Tuning a minibinder against a CBS domain protein

The target is a CBS domain containing membrane protein from Eubacteriales.

Target sequence: MNILFFLTPKIEVAYIFDTFTVRQALETLKKRGFSAIPMIDKNGKYIGTVTEGDLLWYVLEHREDDPENFDKVKIKQIVRRKNHCAVRADKKIEELVDLVKNQNFVPVLDDDDRFIGIVTRRVIMQYCTEAMVPNSKGKAIV

Starting binder: MTKEEKKKLKRLALKLIIAILASEGMSFKTKEDFIRVFYENSGDIDVSEEQVLALADEVFKLKKEQ

Co-folded model of the target and the binder:
Amino acid sequence: MNILFFLTPKIEVAYIFDTFTVRQALETLKKRGFSAIPMIDKNGKYIGTVTEGDLLWYVLEHREDDPENFDKVKIKQIVRRKNHCAVRADKKIEELVDLVKNQNFVPVLDDDDRFIGIVTRRVIMQYCTEAMVPNSKGKAIV
Amino acid sequence: MTKEEKKKLKRLALKLIIAILASEGMSFKTKEDFIRVFYENSGDIDVSEEQVLALADEVFKLKKEQ
Repeated sequence: MNILFFLTPKIEVAYIFDTFTVRQALETLKKRGFSAIPMIDKNGKYIGTVTEGDLLWYVLEHREDDPENFDKVKIKQIVRRKNHCAVRADKKIEELVDLVKNQNFVPVLDDDDRFIGIVTRRVIMQYCTEAMVPNSKGKAIV
Repeated sequence: MTKEEKKKLKRLALKLIIAILASEGMSFKTKEDFIRVFYENSGDIDVSEEQVLALADEVFKLKKEQ
């Protein structure tokens, strides 16, 4: 079974550009209520994942700096503490077992390393539960 | 899908479910623990309570094979 079966496509996923400022990233996470967000470059290639923790530690370590620096420092310049490993779209779902142990979502890349979406623990749980114990009444609609 | 292909899919699905639920050091020794951990980690997924109860039965049935 291919990883694309679990894909939440890019059009349905919130992401930021690596040229976002620290303030823009903070406001995006706050507005969306997310704890982490994928970051891509201008060519759509996956750069990494920014977390609330990354931003929290940046803000605390720079609390004596001019607050206007939040409008100048690019998000790609800050230290990221977690590694959100991506997976290629042509891989099998077996590749997800080790990744989901450590990541709430797994970025998915095409053959050109472009970000095409994510696989979340929630989507995996839903499909795997249906595979184990199909609902004979009130089935999920396609 | 053959009988063997269904069996392989169920085993892989079980591994994925357990990997997700065991992450962050979570454990479940009873069906009641499994159900609690499942809902704490699955949020609002589109599955019925009956499916979750049946899933718990399958998980503990398969763990017995060890």

All structures and effects here come from computation, and none from experiment.

1. The binder's Ile17, in helix 1, rests against target Met125 and Cys128. What is the verdict on I17W: a help, a hindrance, or neither? Result: a major predicted hindrance. The variant cannot be placed reliably on the target, probably because tryptophan is too bulky for this spot. The starting design remains the incumbent.

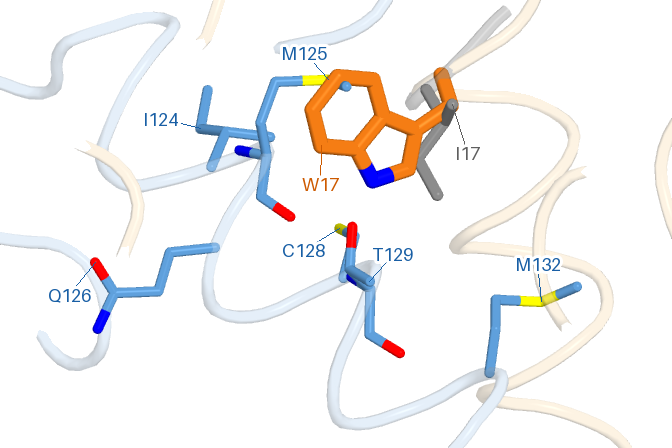
I17W overlaid on the earlier pose near target Met125 and Cys128, with the old side chain gray, the new one orange and target residues blue. Dashes in these pictures mark polar contacts in a single prediction; the text goes by what most predictions agree on, which may be fewer bonds.

2. Leu55, in binder helix 3, lies against target Thr129 and Met132. Is L55E harmful or helpful? Result: very harmful, by prediction, and it is discarded. No convincing complex emerges. Burying a charge against methionine is a likely cost.

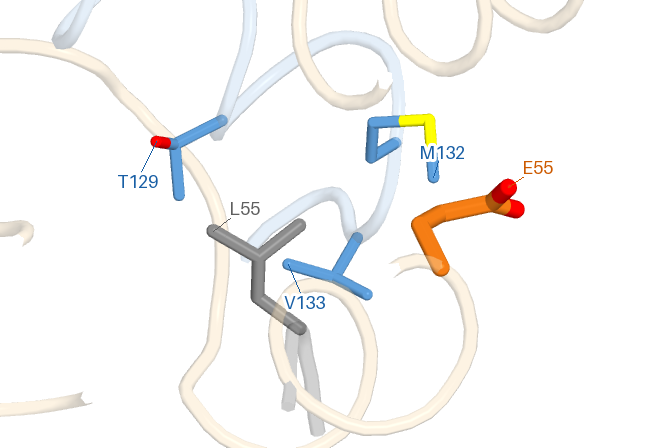
L55E overlaid on the earlier pose, beside target Thr129, Met132 and Val133.

3. Binder Leu21 (helix 1) and Phe38 (helix 2) both contact target Met125, while loop residue Ser48 grazes target Asn135. Would L21F, F38L and S48D together leave binding unaffected? Result: no, predicted binding drops sharply, and the incumbent stays. The binding pose becomes uncertain. Reshaping the cover over Met125 may be responsible, but no substitution is tested alone.

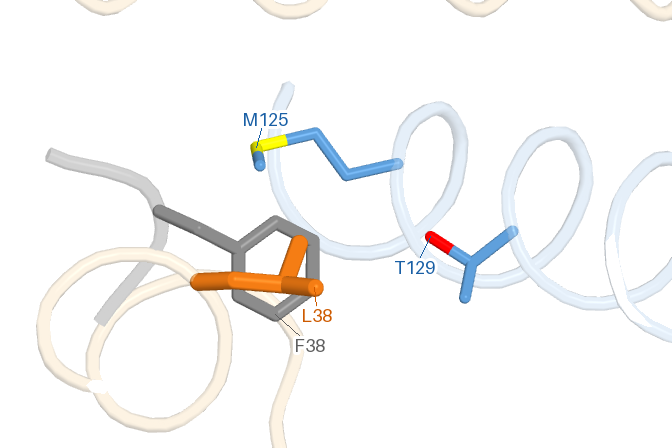
F38L with target Met125 and Thr129.

4. Ala13, in binder helix 1, touches target Cys128 and Met132. Does A13F weaken or strengthen binding? Result: it greatly strengthens predicted binding, giving a new incumbent. The ring keeps both partners and reaches target Met1, Ile93, Tyr127, Ala131 and Val142, apparently filling a hydrophobic hollow that alanine leaves vacant. Binder Leu9 trades target Ala131 for Met1 and Val142.

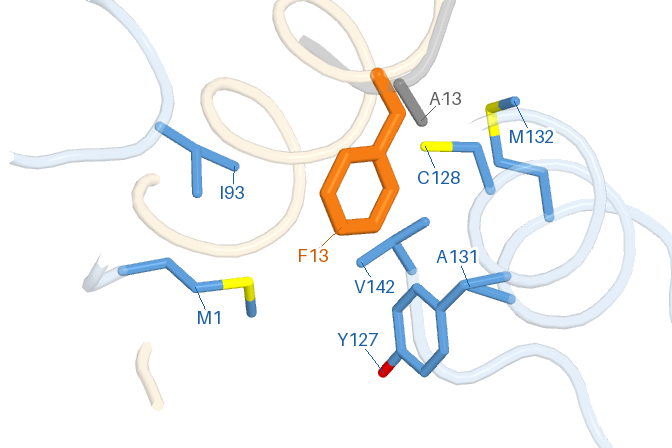
A13F among target Met1, Ile93, Tyr127, Cys128, Ala131, Met132 and Val142.

5. Along binder helix 1, Lys10 meets target Met132 and Val142; Leu16 meets Leu96, Val97 and Ile124; and Ile20 meets Val100, Arg121, Ile124 and Met125. Are K10R, L16H and I20M a gain, a loss, or a wash? Result: a heavy predicted loss, so all are dropped. No dependable pose is found. Polar histidine seems ill suited to that greasy patch, though the other substitutions may share the blame.

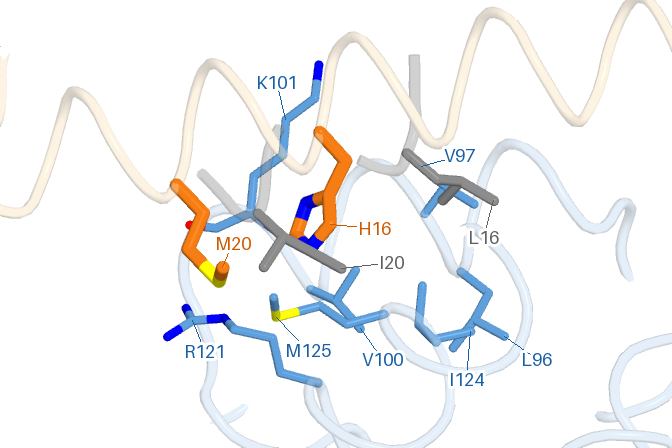
L16H and I20M near target Leu96, Val97, Val100, Arg121, Ile124 and Met125.

6. Binder Lys6, early in helix 1, skims target Ile141 and Val142. Ile20 sits as before, and the loop's Ile45 leans on target Met125. Do K6N, I20F and I45T help, hinder, or neither? Result: they hinder badly in the prediction, and the incumbent stands. The docking is again unreliable. Crowding at position 20 and reduced hydrophobic cover at 45 are plausible causes that this round cannot separate.

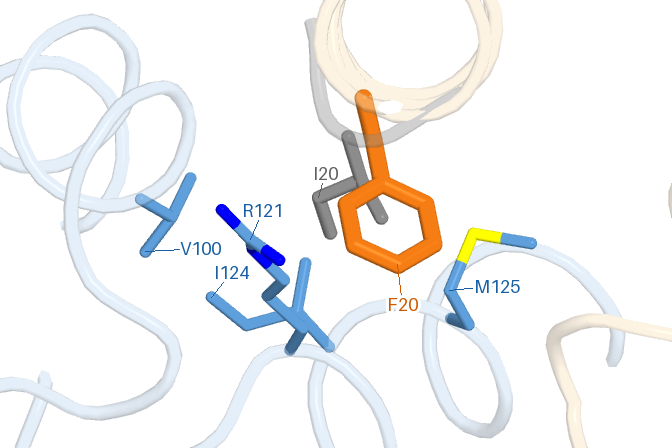
I20F with target Val100, Arg121, Ile124 and Met125.

7. Binder Ala22 (helix 1) and Asn41 (helix 2) have no lasting target partner, and Glu24 (helix 1) only brushes target Lys101 and Arg121. Is the combination A22E, E24N and N41D harmful or helpful? Result: helpful, the prediction says, and all join the incumbent. Glu22 stays clear of the target, Asn24 grazes Arg121 and Asp41 grazes Met125. Binder Leu16 regains target Cys128, and Phe38 and Ile45 pick up target Thr129, while hydrogen bonds to target Gln126 and Glu130 disappear. These mixed shifts do not clearly explain the gain or single out a substitution.

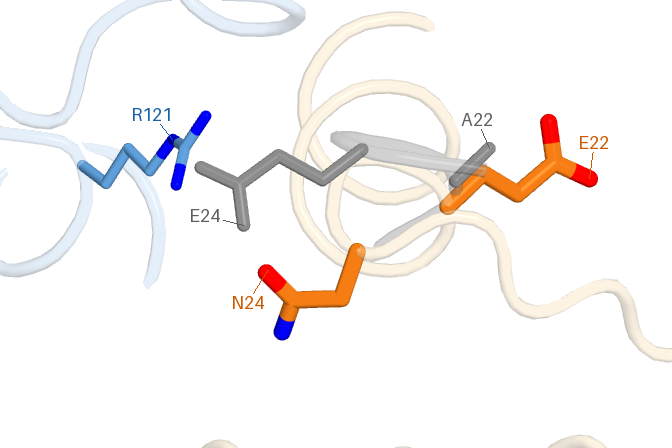
E24N and A22E with target Arg121.

8. The binder's Phe38 now covers target Met125 and Thr129. Would F38H leave binding unchanged? Result: no, predicted binding falls, and phenylalanine stays. Histidine hydrogen-bonds to Thr129 but lets go of Met125, suggesting that the polar bond does not repay the lost hydrophobic contact.

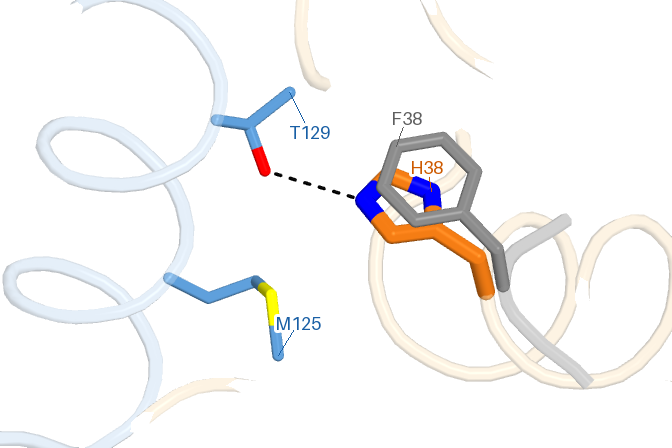
F38H beside target Met125 and Thr129.

9. Binder Phe13 occupies the hollow between target Met1, Ile93, Tyr127 and their neighbors. Does F13K weaken or strengthen binding? Result: it severely weakens modelled binding and is rejected. Lysine still touches target Tyr127, Cys128, Ala131 and Met132 but loses Met1, Ile93 and Val142. A slim, charged chain is probably a poor filler for this largely nonpolar space.

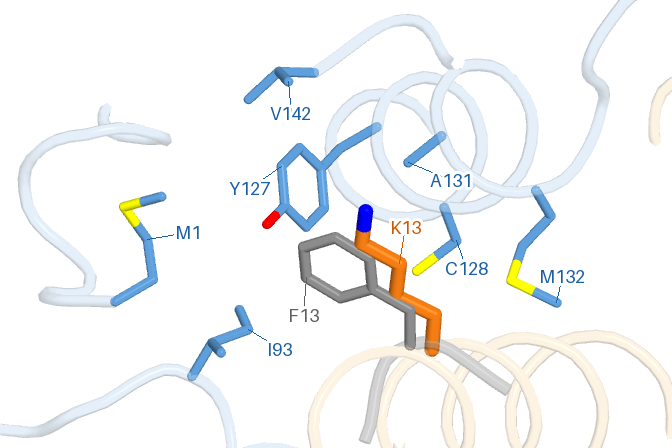
F13K with target Met1, Ile93, Tyr127, Cys128 and Met132.

10. In binder helix 1, Leu9 contacts target Met1 and Val142; Leu12 contacts Ile93 and Glu94; and Leu16 contacts Leu96, Val97, Ile124 and Cys128. Gain, loss, or wash for L9M, L12V and L16S? Result: a predicted loss, leaving the incumbent in place. Met9 and Val12 make only glancing contact, and Ser16 retains just target Val97. Thinner packing along the helix likely outweighs a new salt bridge from binder Asp41 to target Arg121.

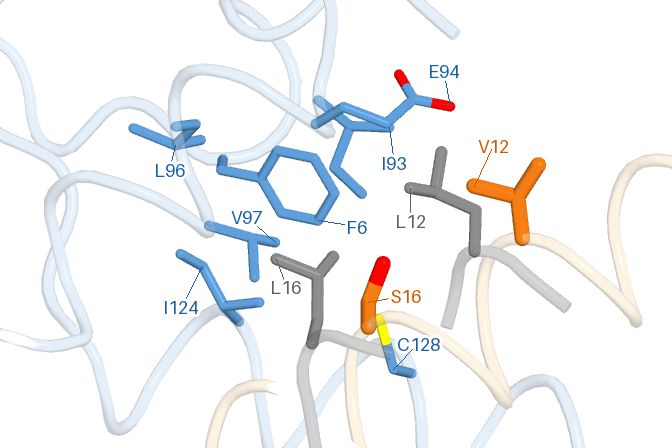
L16S and L12V near target Ile93, Glu94, Leu96, Val97, Ile124 and Cys128.

11. Binder Ile20 nestles among target Val100, Arg121, Ile124 and Met125. Is I20L a help, a hindrance, or neither? Result: a large predicted hindrance, so isoleucine stays. Leucine keeps the same partners and even adds a backbone hydrogen bond to Arg121, while contacts elsewhere reshuffle. The contacts do not account for so big a drop; the site may prefer isoleucine's branching close to the backbone.

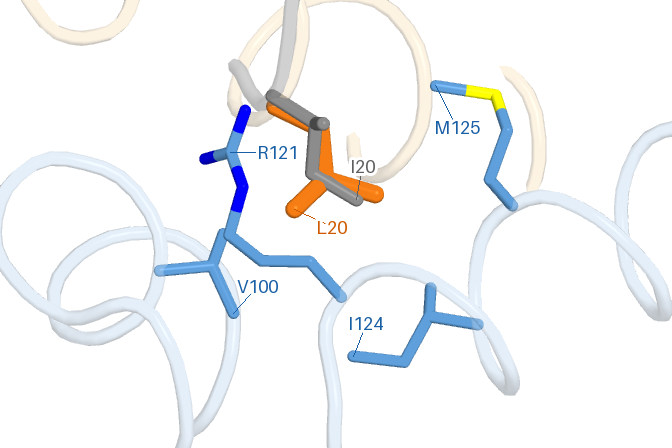
I20L among target Val100, Arg121, Ile124 and Met125.

12. Phe13 spans the target's hollow from Met1 and Ile93 to Met132. Is F13L in the binder harmful or helpful? Result: harmful, according to the prediction, and not adopted. Leucine holds target Tyr127, Cys128 and Met132 but misses Met1, Ile93, Ala131 and Val142. The penalty is milder than with lysine, suggesting that both hydrophobicity and size matter here.

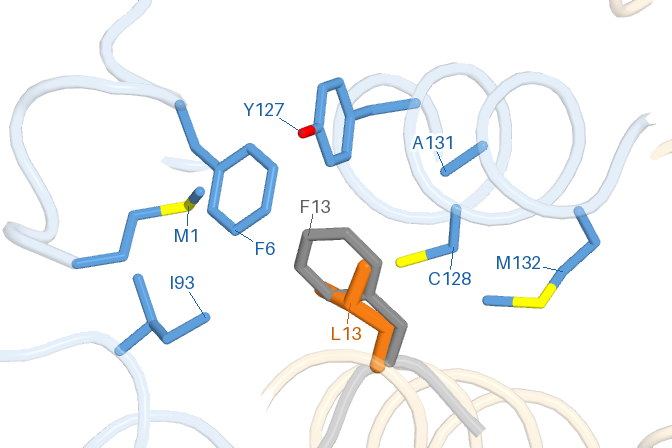
F13L with target Met1, Ile93, Tyr127, Cys128, Ala131 and Met132.

13. The binder's Lys10 lies along target Met132 and Val142. Would K10Q leave binding unaffected? Result: yes, essentially, as modelled, and the incumbent is retained. Glutamine keeps Met132 and gives up Val142, so neither that contact nor the positive charge seems important.

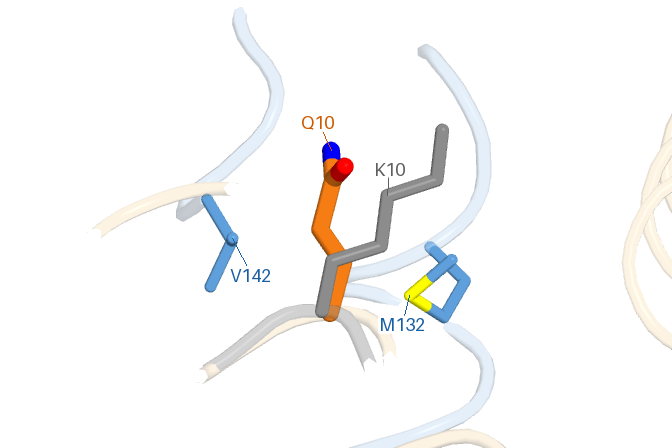
K10Q beside target Met132 and Val142.

14. Ser23, late in binder helix 1, touches target Lys101 and hydrogen-bonds to target Arg121. Does S23G weaken or strengthen binding? Result: it strengthens predicted binding and becomes the incumbent. Glycine bonds to Arg121 through its backbone, and binder Asn24 now bonds to it too. Binder Ala19 gains target Val97, while Phe38 leaves target Met125. Removing the side chain may let this end of the helix settle closer.

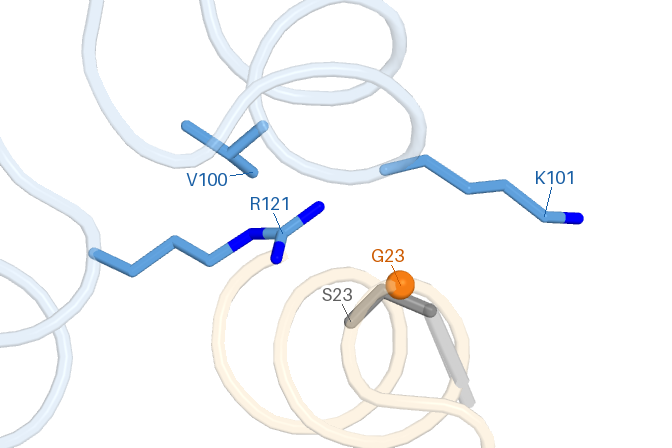
S23G near target Val100, Lys101 and Arg121.

15. In this incumbent, binder Phe38 rests only on target Thr129. Is F38H here a gain, a loss, or a wash? Result: a predicted wash, and it is not kept. Histidine again hydrogen-bonds to Thr129, and binder Gly23 loses its bond to target Arg121. Unlike in round 8, there is no Met125 contact to surrender, which may explain the different outcome.

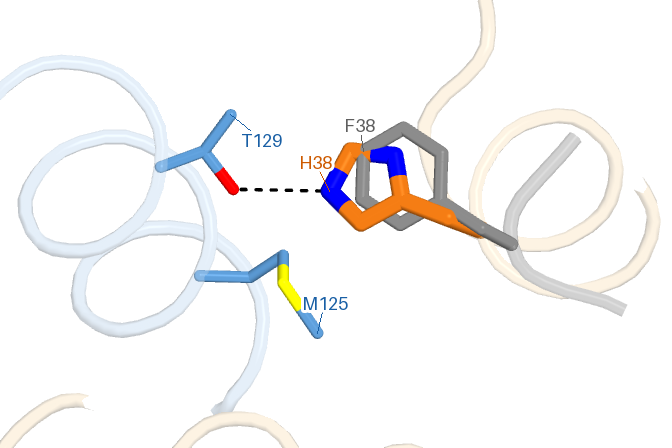
F38H with target Met125 and Thr129.

16. Asp46, in a binder loop, has no persistent contact with the target. Does D46K help, hinder, or neither? Result: neither, really, in the prediction, so aspartate stays. Lysine finds no partner either, which is probably why reversing the charge matters so little.

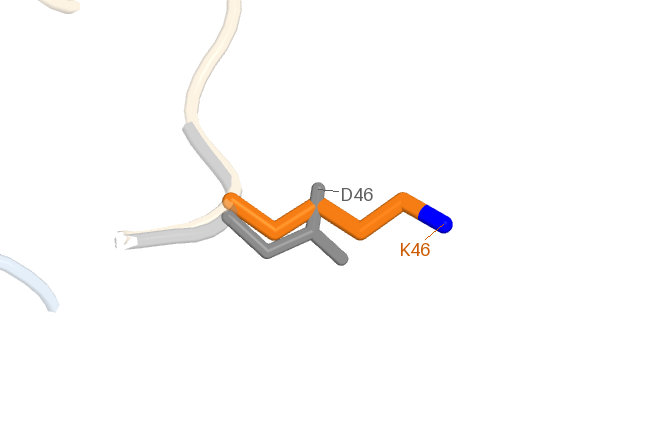
D46K, with no target residue near enough to be drawn.

17. Binder Leu9 sits against target Met1 and Val142. Is L9Q harmful or helpful? Result: apparently neither, with predicted binding about level and the incumbent unchanged. Glutamine merely brushes Met1, so these contacts with the ends of the target chain look dispensable. This hints that positions 12 and 16 mattered more in round 10.

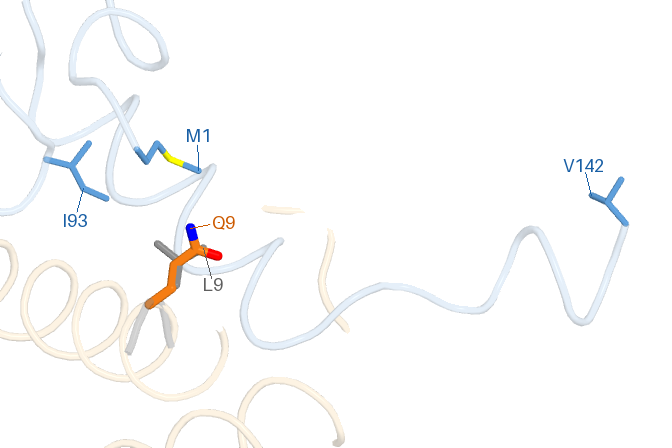
L9Q near target Met1, Ile93 and Val142.

18. The binder's loop residue Val47 touches target Thr129. Would V47L leave binding as it is? Result: yes, predicted binding hardly moves, and valine stays. Leucine only skims target Thr129 and Val133, but binder Ile17 and Leu55 pick up Thr129, perhaps compensating.

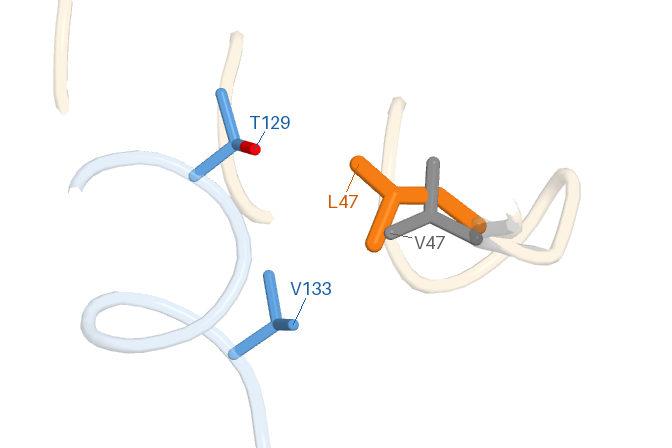
V47L beside target Thr129 and Val133.

The best design is the incumbent from round 14, carrying A13F, A22E, S23G, E24N and N41D. Its predicted binding is far better than the starting design's, and its interface is modelled with confidence.

Final binder: MTKEEKKKLKRLFLKLIIAILEGNGMSFKTKEDFIRVFYEDSGDIDVSEEQVLALADEVFKLKKEQ

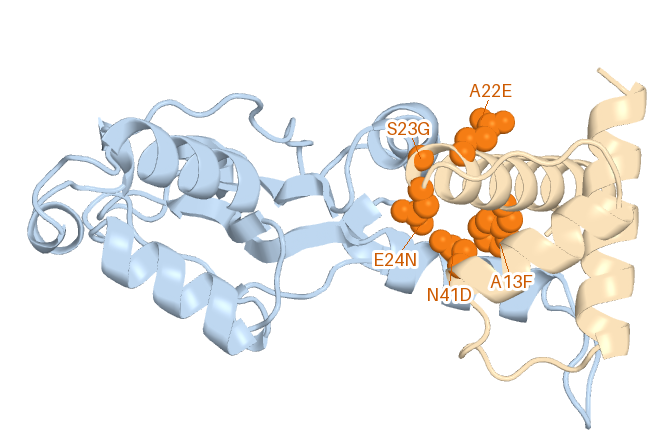
The final complex, with the target pale blue, the binder pale orange and side chains that differ from the start as orange spheres.

For this target, the predictions favor a helix with a closely fitted hydrophobic face. Binder position 13 does best with phenylalanine, reaching across target Ile93, Tyr127, Cys128 and Met132; alanine, leucine and lysine all fall short. Isoleucine suits positions 17 and 20, against target Met125 and its neighbors. Leucines at 12 and 16 appear to support the face, though they were changed only in groups, and leucine at 55 covers target Met132.

Near target Arg121, the predictions favor glycine over serine at binder position 23, with Asn24 adding a hydrogen bond. Positions 9, 10, 46 and 47 tolerate the single substitutions tried, and position 38 accepts histidine when it is not covering target Met125. The choices to avoid are charge at 13 or 55, a bulky ring at 17, and even a swap as conservative as leucine at 20.